The target is a cupin domain-containing protein from Pseudomonas.

Target sequence: MSSLDISTFANKLPAAWESRVISRVGSAAIKILRMDGQALPEEVHGYTEVLLVLDGVLHLESEGRALAIGAGELFEARPGVPHRVLPGSQGTLLIIDQD

Starting nanobody, numbered sequentially along the chain: QVQLVESGGGLVQAGGSLRLSCAASGFTFSTYRSGWYRQAPGKEREFVAAIYPSSDSTYYADSVKGRFTISRDNAKNTVYLQMNSLKPEDTAVYYCAVNRSLMGSVESKYSYWGQGTQVTVSS

All structures and binding effects described here are model predictions, and experiments might show otherwise.

## Positions 104 and 110

Changing the binder's Gly104 to Ser and Tyr110 to Leu, both in CDR3, gives a variant predicted to bind far worse than the start. Originally, Gly104 grazes the target's Glu18, Ser19 and Lys31, while Tyr110 rests against its Tyr47. No reliable complex emerges, so crowding at 104 and lost aromatic packing are only possible explanations. The starting nanobody remains the working design.

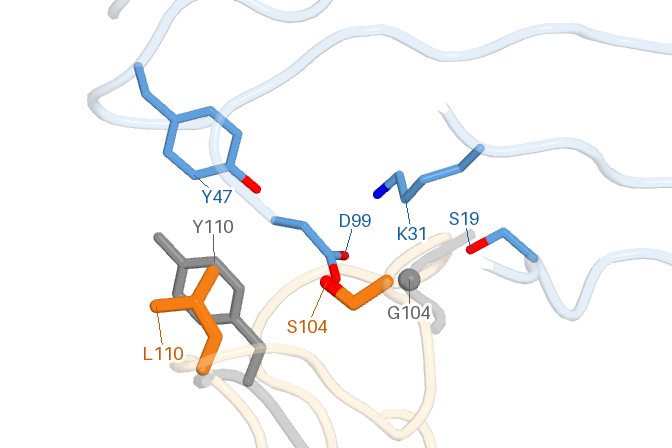
Gly104 to Ser and Tyr110 to Leu, with old side chains gray, new ones orange, and target Ser19, Lys31, Tyr47 and Asp99 blue. In every panel, a dashed line is a polar contact in that particular model; only those that persist from model to model count as bonds in the text.

## Positions 29, 56 and 102

With Phe29 to Ile, Asp56 to Gly and Leu102 to Pro, predicted binding is worse. Of the original residues, only Leu102 steadily touches the target, lying against Leu40, Pro41 and Glu43 and hydrogen-bonding to Glu43 through its backbone. Proline lacks an amide hydrogen and may disrupt that bond, although the variant's placement is uncertain.

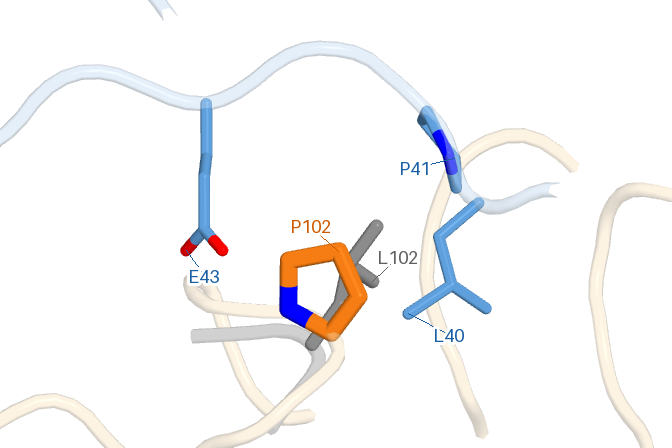
Leu102 to Pro beside target Leu40, Pro41 and Glu43.

## Positions 103 and 106

A variant combining Met103 to Val and Val106 to Lys is predicted to bind much worse. Met103 reaches a hydrophobic pocket formed by target Trp17, Leu33, Leu51 and Ile95, and Val106 touches target Glu18. The shorter valine may underfill the pocket without offering polar bonds in return, but no dependable structure supports this, and the lysine could also be responsible.

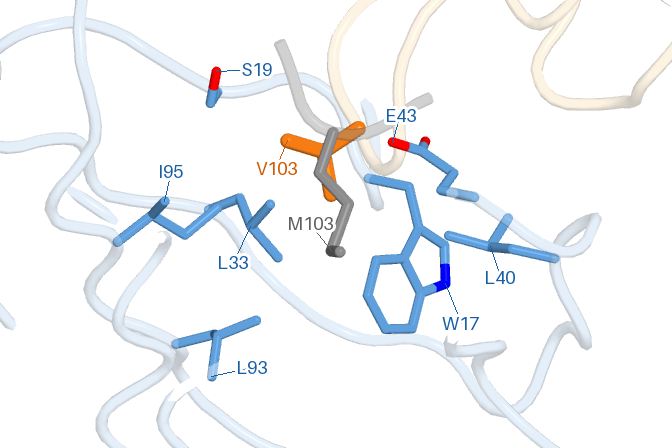
Met103 to Val among target Trp17, Leu33 and Ile95.

## Positions 55 and 107

Predicted binding falls sharply with Ser55 to Gln and Glu107 to Leu. Ser55, in CDR2, hydrogen-bonds to target Gln38, whereas Glu107 only brushes target Asp99. The variant cannot be placed confidently, and these modest contacts do not explain so large a loss.

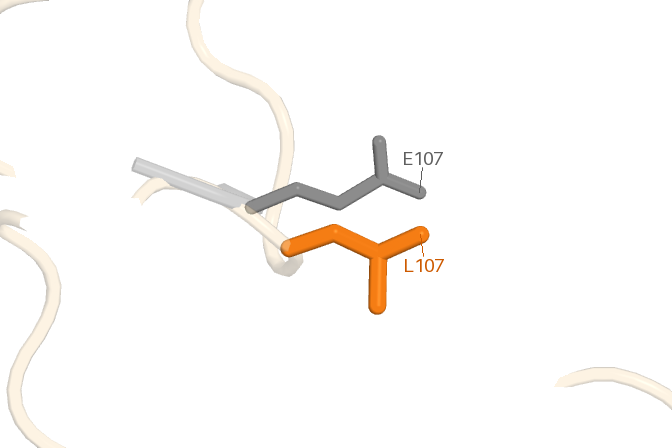
Glu107 to Leu, overlaid on the working design's pose, with no target residue near enough to draw.

## Positions 33, 59 and 105

Together, Arg33 to Ala, Tyr59 to Lys and Ser105 to Ile are predicted to make binding far worse. All three original side chains engage target carboxylates: Arg33 forms a salt bridge with Glu18, while Tyr59 and Ser105 hydrogen-bond to Asp36 and Asp99, respectively. Losing these partners plausibly explains why no clear binding mode remains.

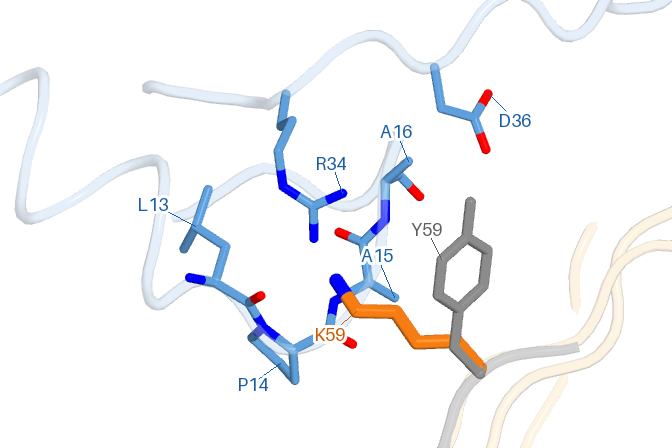
Tyr59 to Lys, overlaid on the working design's pose, near target Ala15, Ala16 and Asp36.

## Positions 55 and 102

Ser55 to Thr with Leu102 to Phe leaves predicted binding about the same, and neither is kept. Thr55 loses the bond to target Gln38, suggesting that it is dispensable. Phe102 gives up target Leu40 but still lies against Pro41 and Glu43 and preserves the backbone bond, which may matter more than side-chain shape.

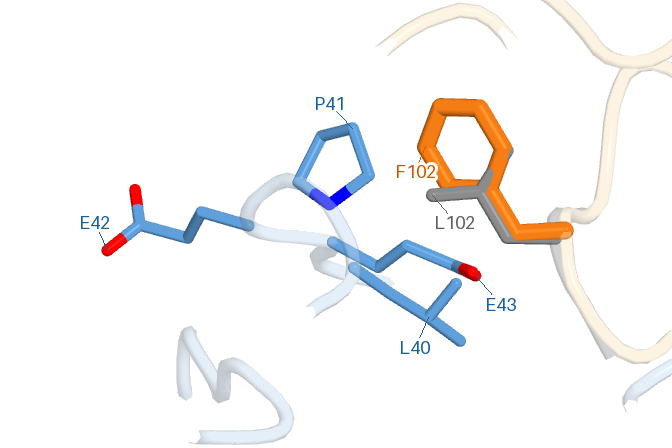
Leu102 to Phe alongside target residues Leu40 through Glu43.

## Positions 33, 104 and 105

The variant carrying Arg33 to Lys, Gly104 to Asp and Ser105 to Asp is predicted to bind far worse. It puts negative charges where the binder previously approached target Glu18 and Asp99, and shortens the salt-bridge partner of Glu18. Repulsion is a reasonable inference, though there is no trustworthy complex to inspect.

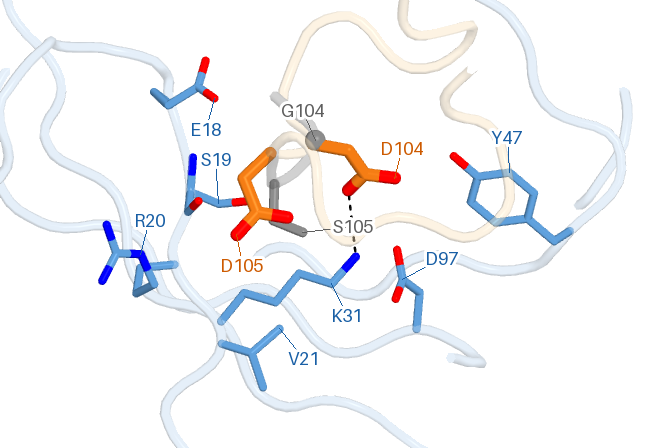
Gly104 to Asp and Ser105 to Asp near target Glu18, Ser19, Lys31 and Asp97.

## Positions 100 and 103

Changing Arg100 to Leu and Met103 to Thr yields a variant predicted to bind better, which becomes the working design. Arg100 only skims target Glu43, and Leu100 makes no steady contact. Thr103 loses target Leu51 but retains Trp17, Leu33, Ile95 and the backbone bond to Ser19. It adds a hydrogen bond to target Glu49 and a backbone bond to Lys31, while the binder's Gly104 now also bonds to Ser19.

Threonine may suit this partly polar pocket because it offers both a methyl group and a hydroxyl, although the two changes are not tested separately.

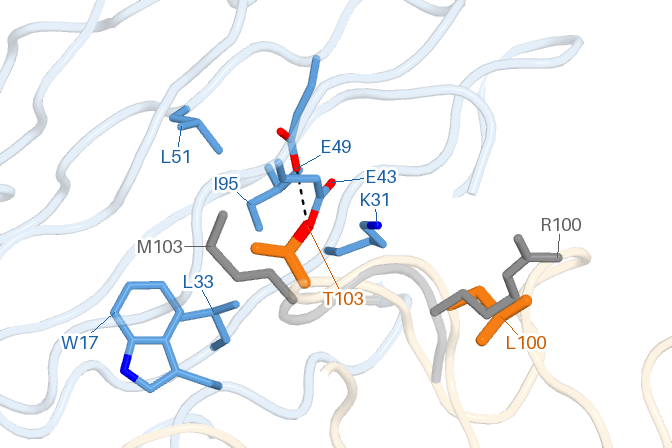
Met103 to Thr and Arg100 to Leu with target Trp17, Lys31, Leu33, Glu43 and Glu49.

## Positions 54, 102 and 106

With Ser54 to Leu, Leu102 to Ala and Val106 to Ile, the nanobody is predicted to bind far better, and all three changes are carried forward. Where Ser54 hardly reaches target Pro41, Leu54 covers Ala39, Leu40 and Pro41. Ala102 surrenders its side-chain packing but keeps the backbone bond to target Glu43, and Ile106 stays against target Glu18. The gain may come from covering this hydrophobic loop from CDR2 instead of CDR3, but no single change can be credited.

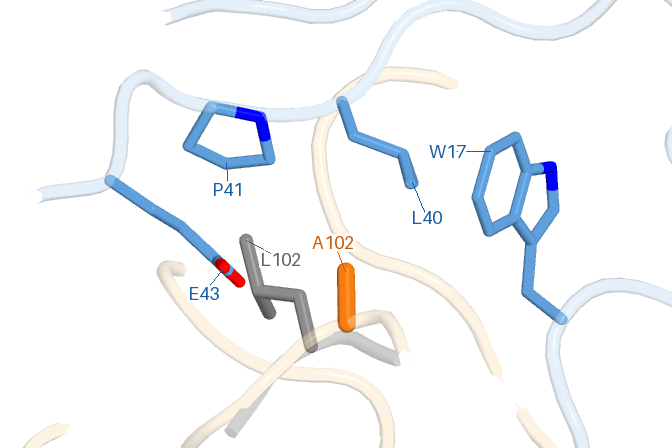
Leu102 to Ala near target Trp17, Leu40, Pro41 and Glu43.

## Positions 31, 59 and 101

Thr31 to Phe, Tyr59 to Thr and Ser101 to Gly make predicted binding much worse than in the working design. Thr31 and Ser101 touch the target only lightly, whereas Tyr59 lies over its Ala15 and Ala16 and bonds to Asp36. Threonine may be too short for that surface, and glycine may loosen CDR3, but the variant's binding geometry is unresolved.

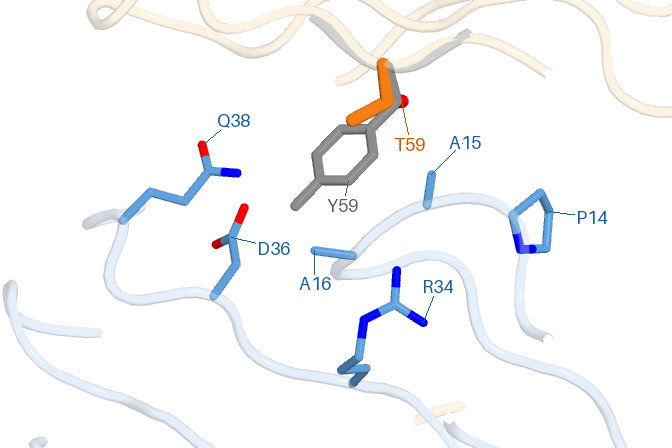
Tyr59 to Thr, overlaid on the working design's pose, beside target Ala15, Ala16 and Asp36.

## Positions 31 and 102

Combining Thr31 to Asn with Ala102 to Leu has little effect on predicted binding, so the working design stands. Asn31, like threonine, merely grazes target Pro41. Leu102 regains contact with target Pro41 and Glu43 without evident benefit, again suggesting that this position contributes mainly through its backbone.

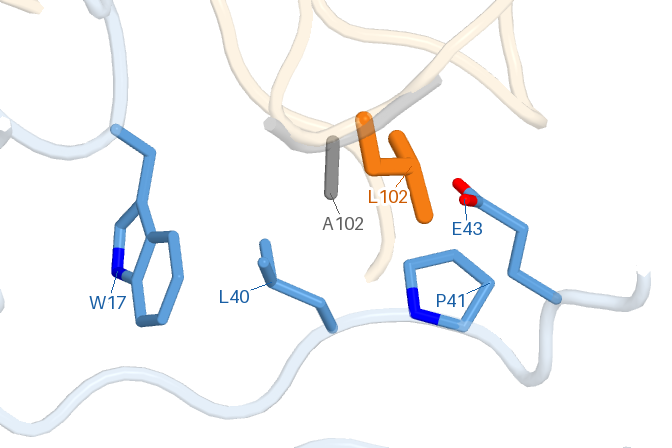
Ala102 to Leu with target Trp17, Leu40, Pro41 and Glu43.

## Positions 100, 102 and 108

A variant with Leu100 to Asp, Ala102 to Ser and Ser108 to Tyr is predicted to bind far worse. Leu100 sits at the edge of target Glu43, which aspartate could repel, and Ser108 fits against target Asp99, where tyrosine could be too bulky. Without a convincing complex, both explanations are tentative.

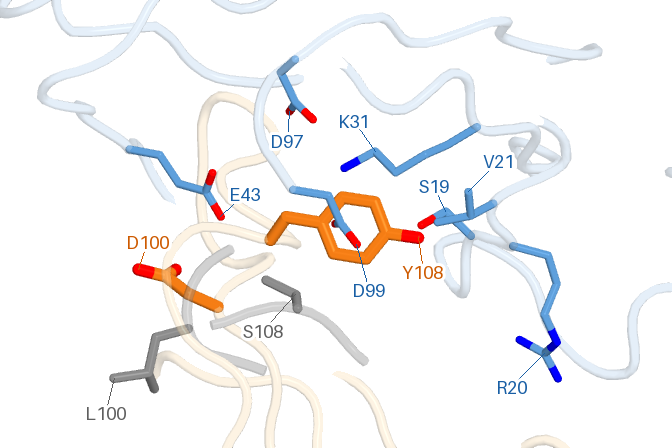
Ser108 to Tyr and Leu100 to Asp, overlaid on the working design's pose, with target Lys31, Glu43 and Asp99.

## Positions 53, 54 and 106

Predicted binding worsens after Pro53 to Ala, Leu54 to Gly and Ile106 to Val. Val106 still meets target Glu18, but the two smaller CDR2 residues lose their hold on the target's Ala39 to Pro41 stretch. This supports the inference that nonpolar coverage of that loop matters.

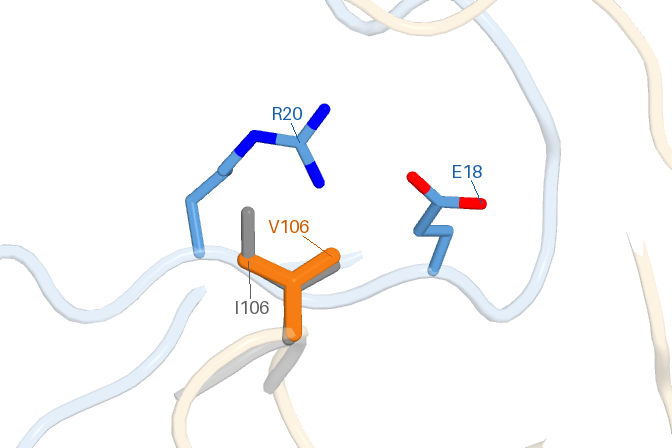
Ile106 to Val beside target Glu18 and Arg20.

## Positions 59 and 99

Tyr59 to Met together with Asn99 to Phe is predicted to bind better, and both enter the working design. Met59 keeps contact with target Ala15 and Ala16 and lies against Asp36 instead of hydrogen-bonding to it. Neither Asn99 nor Phe99 steadily touches the target, although binder Ser108 gains a bond to the backbone of target Asp99. A better fit by flexible methionine or an indirect effect on CDR3 is possible; the contacts do not decide between them.

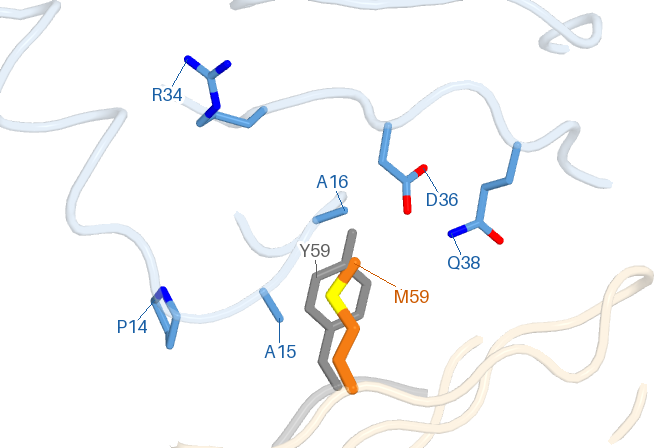
Tyr59 to Met near target Ala15, Ala16 and Asp36.

## Positions 101 and 103

Changing Ser101 to Leu and Thr103 to Asn makes predicted binding far worse. Ser101 lies just within reach of target Glu43, His45 and Tyr47, where leucine might clash. Asparagine remains polar but lacks the methyl group that probably helps Thr103 fit against target Leu33 and Ile95. The variant has no reliable placement from which to judge either idea.

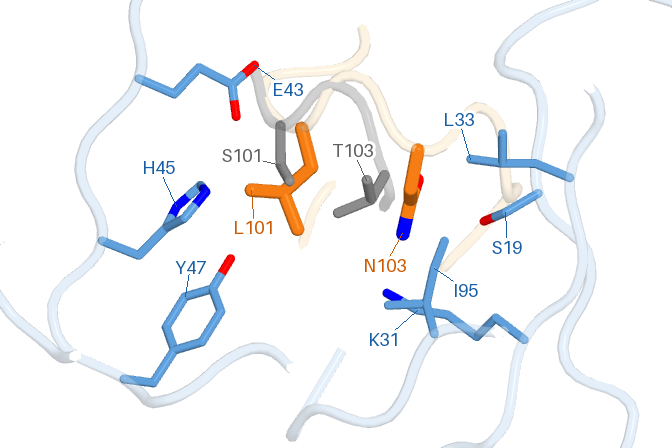
Thr103 to Asn and Ser101 to Leu, overlaid on the working design's pose, with target Leu33, His45, Tyr47 and Ile95.

## Positions 108 and 110

With Ser108 to Asp and Tyr110 to Lys, predicted binding is essentially unchanged, and the pair is not adopted. Asp108 trades contact with target Asp99 for a salt bridge to Lys31. Lys110 still touches target Tyr47, pairs with Asp97 and bonds to the Gln98 backbone. These gains may be offset by its proximity to the target's positive Lys31 and by the lost backbone bond from binder Ser105 to target Ser19.

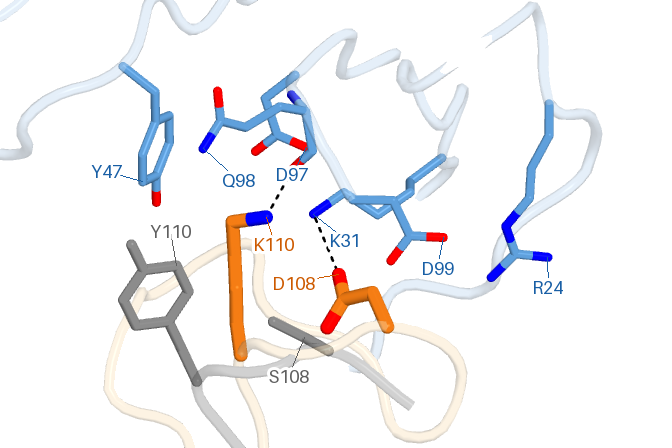
Tyr110 to Lys and Ser108 to Asp among target Lys31, Tyr47, Asp97, Gln98 and Asp99.

## Positions 52 and 100

The variant pairing Tyr52 to Arg with Leu100 to Thr is predicted to bind much worse. Arg52 forms a salt bridge with target Asp36 and still touches Gln38, but loses tyrosine's packing against Ala16 and its bond to that residue's backbone. Thr100 has no steady contact, and binder Ser108 loses its bond to target Asp99. The new charge pair apparently fails to compensate.

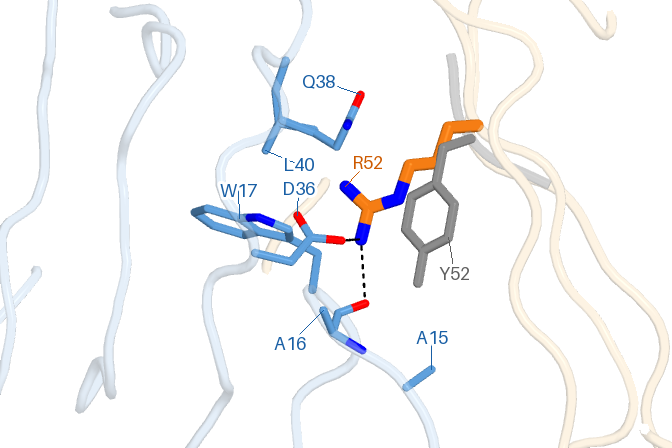
Tyr52 to Arg with target Ala16, Trp17, Asp36 and Gln38.

## The resulting design

The best design overall carries Ser54 to Leu, Tyr59 to Met, Asn99 to Phe, Arg100 to Leu, Leu102 to Ala, Met103 to Thr and Val106 to Ile. It is predicted to bind far better than the start, with a confidently modelled interface.

Final sequence: QVQLVESGGGLVQAGGSLRLSCAASGFTFSTYRSGWYRQAPGKEREFVAAIYPLSDSTMYADSVKGRFTISRDNAKNTVYLQMNSLKPEDTAVYYCAVFLSATGSIESKYSYWGQGTQVTVSS

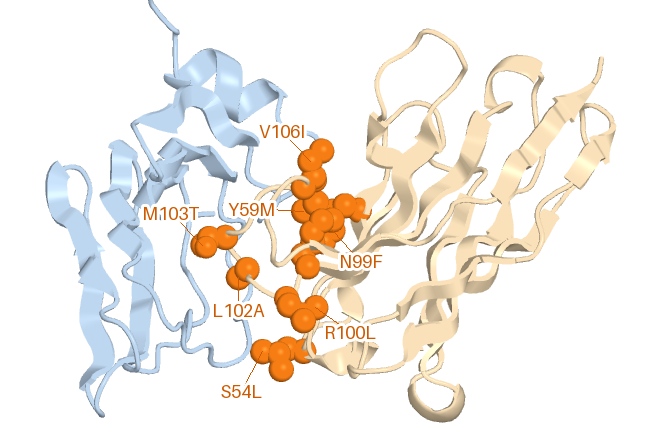
The final complex, with the target pale blue, the binder pale orange and side chains that differ from the start as orange spheres.

The predictions favor a binder whose CDR3 backbone, from 102 to 105, hydrogen-bonds to target Glu43, Lys31, Ser19 and Asp99. Alanine suffices at 102, while threonine at 103 serves both the hydrophobic pocket and target Glu49. In CDR2, they favor nonpolar Pro53 and Leu54 against the target loop around Pro41, tyrosine at 52, and a long, uncharged side chain at 59 over target Ala15 and Ala16. The binder's Arg33, Tyr37 and Ile106 surround target Glu18 with positive charge, a hydrogen bond and packing.

Although combined changes leave individual causes uncertain, the predictions argue against acidic residues at 100, 104 and 105, proline at 102, arginine at 52, trimming 53 and 54, and replacing Arg33, Ser101 or Gly104. Added salt bridges bring no predicted advantage when existing packing and backbone bonds are lost alongside them.